User: Which surface of hypoxanthine-guanine phosphoribosyltransferase from Methylococcaceae does this minibinder cover?

Target: MTLLEEIRRVADEATCLYTHAEVHEAIKAMAARITIELQDAHPIILTVLNGGIFFAGELLLHLPFPLEVDSLKAGRYQGATAGTTMTWTLRPSLSLKDRTVLVVDDILDEGITLSEIIRFCEQEGAKDIYSAVLVDKMIGKEKPATANFVGLVTENHYLFGYGLDYKNHLRNWPGVYACQTVY

Starting binder: MRRRRPDRDEIRREYEEAAAAYDRLAARFQRARGDGSLSPAERARMEAELERLVERMIRLARELRR

Here is the predicted structure of the unmutated complex.
């Protein structure tokens, strides 16, 4: 089975956990919460690439207050390297010193990446650090980081859609889906 | 005649009530989806209630902006 055939099968067999409309409503609810908390803080929004693109793009249009936007890209198992270290391919260009920062990512899974991003923001001198995730996955154990703003909660499925990927594919599926089979 | 507007503390309380109601219903919806216990009609009613709560939260948050 080719990769493309595998991707199509995964998408065809998946269960839609949250439709596009349901995700949209959850994002609007979260935006109201962020507004209450951060509207006077002049925050820097740090979008975690690539997964956070879809969620952030929709979320930020619902934040009716001044903010700055930047991004970062970091992961644990990039390429043929050790896979147990963080690889940073893009760091923010704005200074975080004495700033309020909102980290925006698609999912809080095991929480290791989010924990490292928070540590980075602390090391860069951020005054306050908040995080927003579209999905918080219930994995049955404690995580090294929690998110201040959560859109949706799911059981421990392999997920795709709305930025979440299956083998770097299906991020563009309109909703949050659970795989039936992971190949 | 004196015009009455809710003060910020009153609006904040109403917001917090709407947000709490949203959280309770969203959690119930998430659990019911996981165990498959919702009929299509029940799902539609819960979705409609969630939408109404979100619109209320947005309106109240807007009233709290400066």
């Amino acid at each position: 089975m080719t990769l493309l055939e595998e991707i199509r099968r995964v998408a065809d067999e998946a269960t839609c956990l949250y439709t596009h409309a349901e995700v949209h409503e959850a994002i609007k609810a979260m935006a109201a919460r962020i507004t209450i908390e951060l509207q006077d803080a002049h925050p820097i929004i740090l979008t975690v690439l690539n997964g956070g693109i879809f969620f952030a793009g929709e979320l930020l249009l619902h934040l009716p207050f001044p903010l700055e936007v930047d991004s970062l890209k970091a992961g644990r198992y990039q390429g043929a390297t050790a896979g147990t270290t963080m690889t940073w391919t893009l760091r923010p260009s704005l200074s975080l010193k004495d700033r309020t920062v909102l980290v925006v990512d698609d999912i809080l899974d095991e929480g290791i990446t989010l924990s490292e991003i928070i540590r980075f923001c602390e090391q860069e001198g951020a005054k306050d650090i908040y995080s927003a995730v579209l999905v918080d996955k219930m994995i049955g154990k404690e995580k090294p980081a929690t998110a201040n703003f959560v859109g949706l909660v799911t059981e421990n499925h392999y997920l795709f859609g709305y930025g979440l990927d299956y083998k770097n594919h299906l991020r563009n599926w309109p909703g949050v889906y659970a795989c039936q089979t992971v190949y | 005649m004196r015009r009455r507007r809710p003060d910020r503390d009153e609006i904040r309380r109403e917001y917090e009530e709407a947000a709490a109601a949203y959280d309770r219903l969203a959690a119930r919806f998430q659990r019911a989806r996981g165990d498959g216990s919702l009929s299509p009609a029940e799902r539609a009613r819960m979705e409609a209630e969630l939408e109404r709560l979100v619109e209320r939260m947005i309106r109240l948050a807007r009233e709290l902006r400066r």

Reply: Mainly the target helix running from E22 to E37, plus nearby L17, Y18, Q39, D40 and P64. The binder lays two helices over this stretch, where the target's nonpolar A29, A32 and I36 sit among charged side chains. All structures and binding effects here are computed predictions, with no laboratory measurement behind them.

User: What does Y22W do in the binder's first helix?

Reply: It brings a large predicted loss. The tyrosine rests against target A29, while the tryptophan variant cannot be placed reliably. The larger ring may be hard to accommodate in this parent, the best design so far, which stays unchanged.

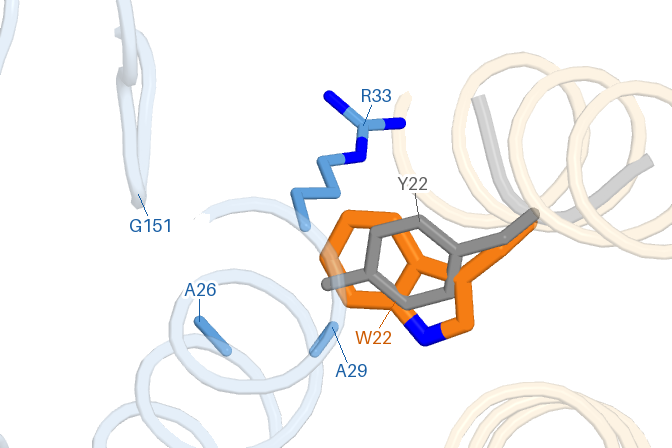
Binder Y22W near target A26, A29, R33 and G151, with the old side chain gray, the new one orange and target residues blue. Throughout, dashed lines are the polar contacts of just the one model drawn; the text goes by what most predictions agree on, which may be fewer bonds.

User: And Y15F, in the same helix?

Reply: The calculation favors it, and it becomes the parent. Tyrosine touches target I36, whereas phenylalanine also reaches target A32 and R33. Dropping the hydroxyl probably lets the ring settle onto this largely nonpolar patch.

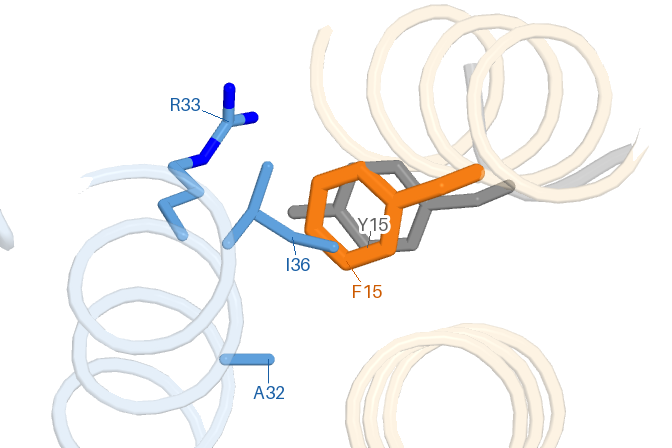
Binder Y15F with target A32, R33 and I36.

User: How about E51D, in the second helix?

Reply: There is no predicted change, so the parent stays. The shorter side chain gives up packing against target E25 but still holds a negative charge near it.

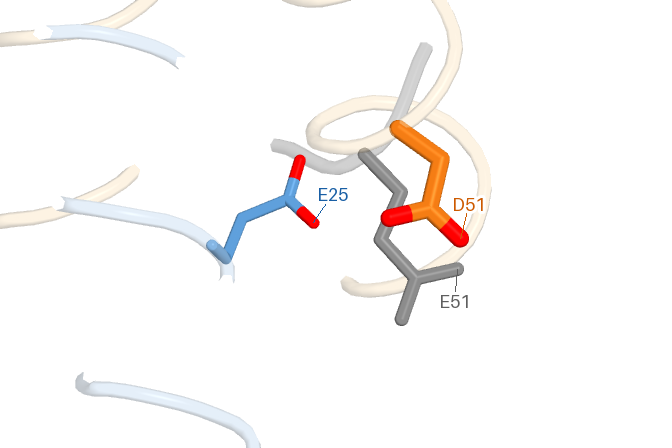
Binder E51D with target E25.

User: What happens with M57Q?

Reply: This replacement is strongly disfavored by the calculation. Methionine lies against target A29 and R33, while glutamine only grazes the area. A polar amide seems a poor substitute for a flexible, greasy chain here.

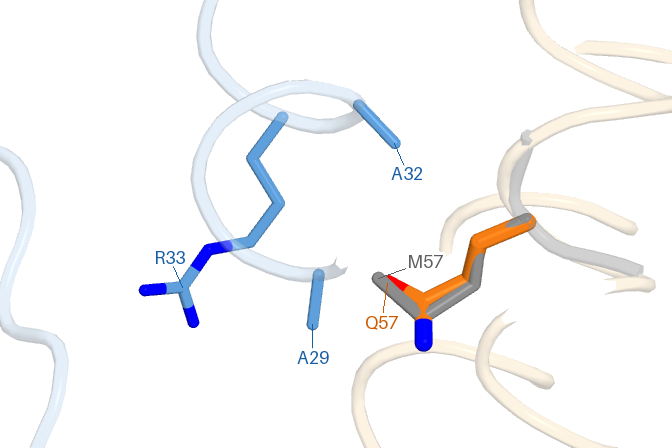
Binder M57Q with target A29, A32 and R33.

User: And R12Q, early in the first helix?

Reply: The prediction is about level, and R12 stays. Both side chains merely brush target I36, so little appears to be at stake.

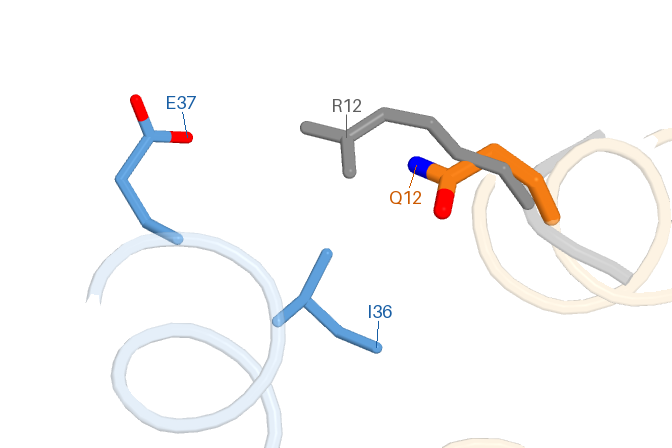
Binder R12Q with target I36 and E37.

User: What about M57W?

Reply: That is a large predicted loss. Methionine's contacts with target A29 and R33 give way to a complex that cannot be modelled with confidence. Taken with glutamine, this suggests the site needs a side chain both nonpolar and slender.

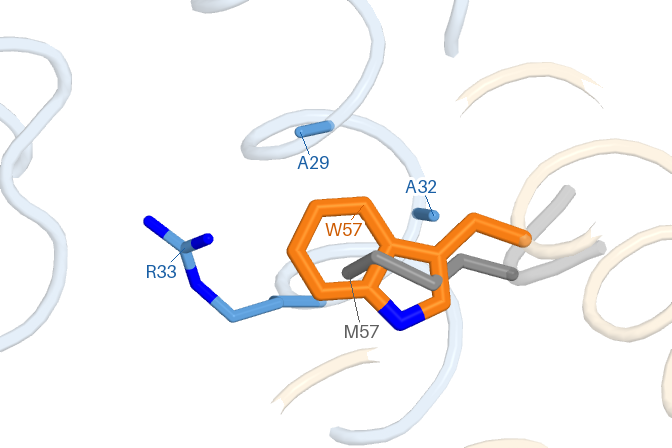
Binder M57W with target A29, A32 and R33.

User: How does E55D fare in the second helix?

Reply: The calculation is indifferent, and the parent keeps E55. Aspartate loses glutamate's salt bridge to target K28, which suggests that pairing contributes little.

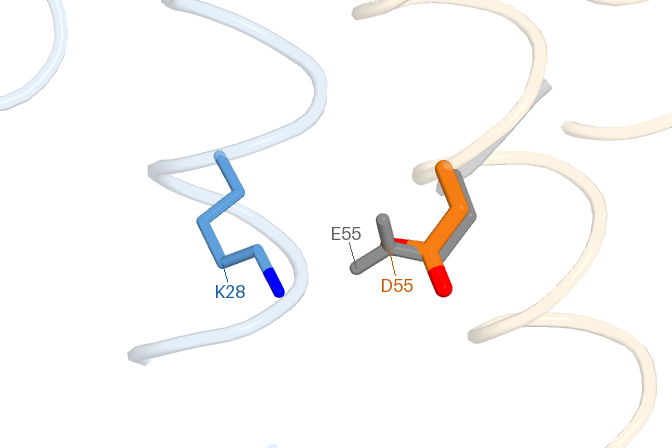
Binder E55D with target K28.

User: What if one step combines R33K, E51D, A61L and L64I?

Reply: Together they are neutral in the prediction, and none is kept. Binder K33 preserves the arginine's salt bridge to target E22 and hydrogen bond to the target L17 backbone. Binder D51 pairs with target K28. Binder L61 still meets target A32, T35 and I36, and binder I64 still meets I36. Opposing effects could be hidden in the total.

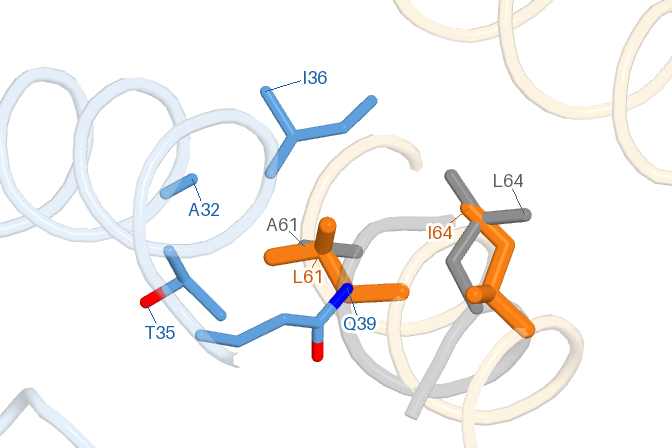
Binder A61L and L64I with target A32, T35, I36 and Q39.

User: And F15G?

Reply: The calculation strongly disfavors it. Glycine leaves the ring's place on target A32, R33 and I36 nearly empty, and binder A19 loses a backbone hydrogen bond to target R33. Glycine may also loosen the helix.

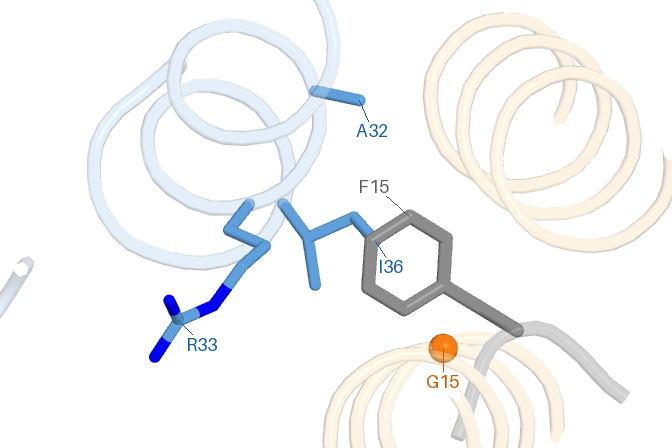
Binder F15G with target A32, R33 and I36.

User: What comes of F29N, R33L, M57W and I58V together?

Reply: A large predicted loss comes of it, with no dependable binding arrangement. In the parent, binder F29 skims target E22, binder R33 bonds to target E22 and L17, and binder M57 and I58 cover target A29, R33 and K28. M57W is damaging even alone, so the other replacements cannot be judged.

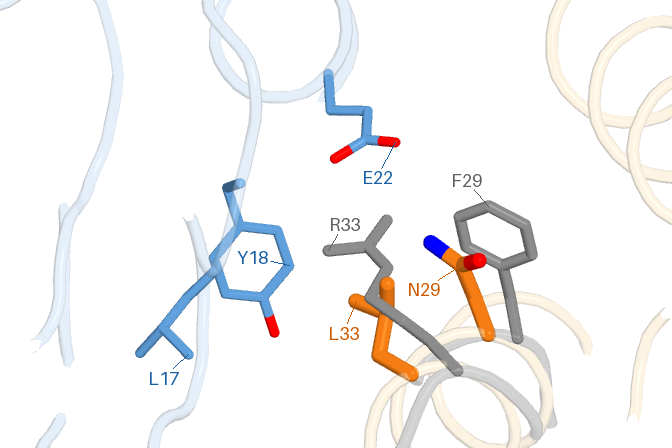
Binder R33L and F29N with target L17, Y18 and E22, the variant overlaid on the parent's pose.

User: What does F29R do in the first helix?

Reply: It gives a predicted gain and joins the parent. Where phenylalanine hardly reaches target E22, arginine lies along it and forms a salt bridge with target E25. A positive charge plausibly suits this acidic patch. Binder Y22 also gains a hydrogen bond to target E25, and binder Q30 one to the target L17 backbone.

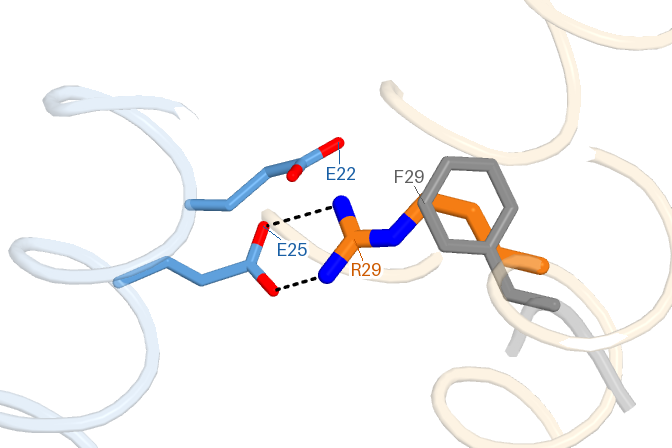
Binder F29R with target E22 and E25.

User: And E51D on this parent?

Reply: The predicted result is essentially unchanged, so E51 stays. Neither side chain has a lasting contact with the target in this setting.

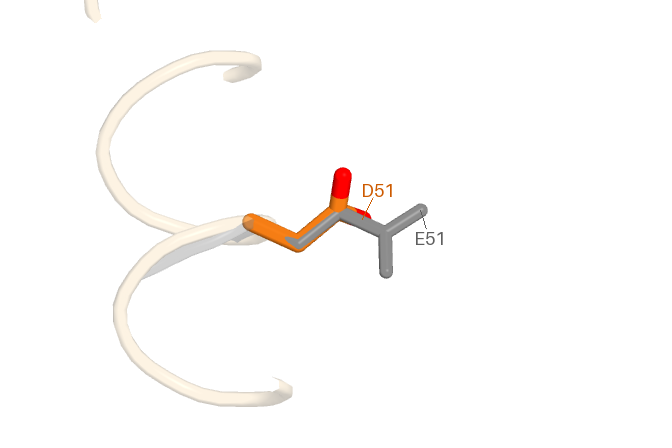
Binder E51D, with no target residue close enough to draw.

User: How about E16Y, in the first helix?

Reply: It makes no real predicted difference and is set aside. Glutamate sits near the like-charged target E37, whereas tyrosine hydrogen-bonds to E37 and touches target I36. The contacts look better, so they do not explain the flat result.

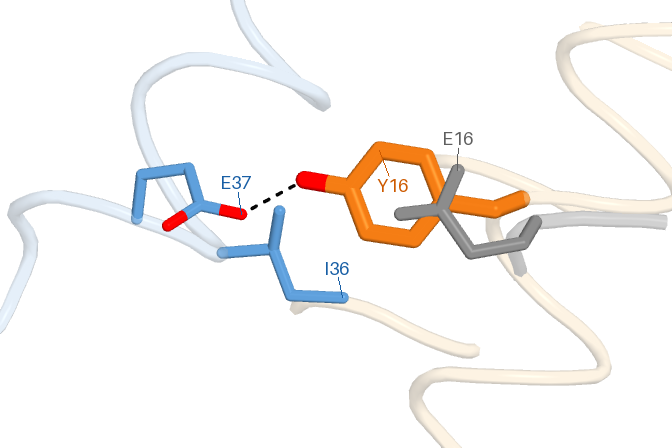
Binder E16Y with target I36 and E37.

User: What about A61L alone?

Reply: It is disfavored by the calculation. Leucine meets the same target A32, T35 and I36 as alanine, while binder V54 loses touch with target A29. The bulk may shift the second helix, though the neutral combination containing A61L suggests the cost depends on context.

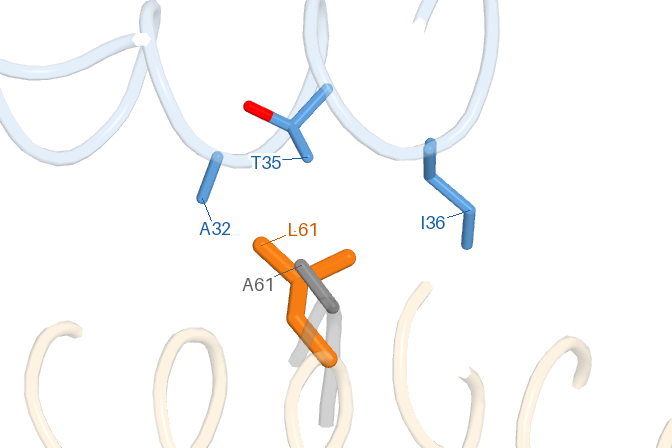
Binder A61L with target A32, T35 and I36.

User: And a step with Q30A, E47R, A61P and R65S?

Reply: The set is a predicted loss. Binder A30 loses glutamine's hydrogen bond to the target L17 backbone, and binder S65 loses arginine's to the target P64 backbone. Binder R47 removes a negative charge near target E22 and E25 but finds no steady partner. Binder P61 drops target A32, gains a backbone hydrogen bond to target Q39, and may strain its helix. No single replacement can be blamed.

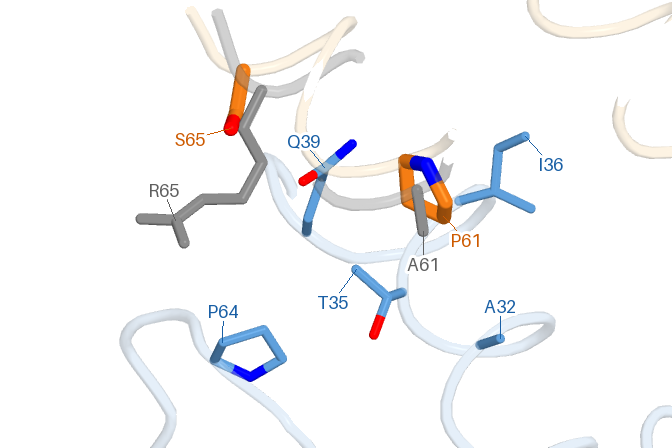
Binder A61P and R65S with target A32, T35, I36, Q39 and P64.

User: What about E16Y, Y22W, R33K and I58F together?

Reply: The calculation favors this set, which becomes the parent. Binder Y16 hydrogen-bonds to target E37. Binder W22 gives up tyrosine's hydrogen bond to target E25 but spreads across target E25, A26 and A29. Binder K33 keeps the salt bridge to target E22 and loses the bond to target L17. Binder F58 reaches target A31, A32 and P64, where isoleucine touched K28. The credit cannot be divided, and since Y22W alone is a large predicted loss in the starting design, its effect apparently depends on the other residues present.

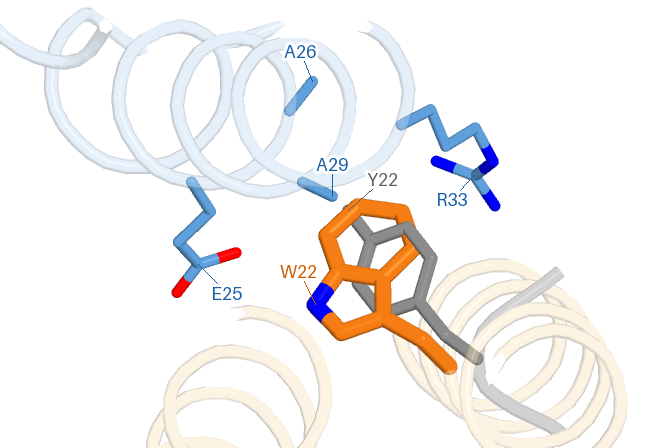
Binder Y22W with target E25, A26, A29 and R33.

User: Which design is best overall?

Reply: This latest parent, carrying Y15F, E16Y, Y22W, F29R, R33K and I58F. It is a large predicted gain over the start, with a confidently modelled interface.

Final binder: MRRRRPDRDEIRREFYEAAAAWDRLAARRQRAKGDGSLSPAERARMEAELERLVERMFRLARELRR

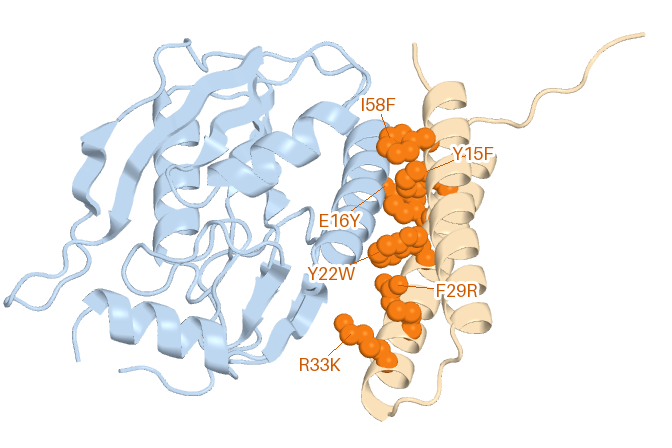
The final complex, with the target pale blue, the binder pale orange and side chains that differ from the start as orange spheres.

User: So what does this target want from a binder?

Reply: The predictions favor nonpolar cover for the middle of the target helix: phenylalanine at binder position 15 against target A32, R33 and I36, methionine at 57 beside it, and a small alanine at 61. They favor arginine at binder 29, facing target E22 and E25, while either arginine or lysine at binder 33 can pair with target E22. Binder Y16, W22 and F58 are supported only as a group with K33.

The predictions argue against glycine at binder 15, glutamine or tryptophan at 57, and leucine at 61 or tryptophan at 22 as lone replacements in the parents tried. The replacements tried at binder 12, 51 and 55 make little predicted difference.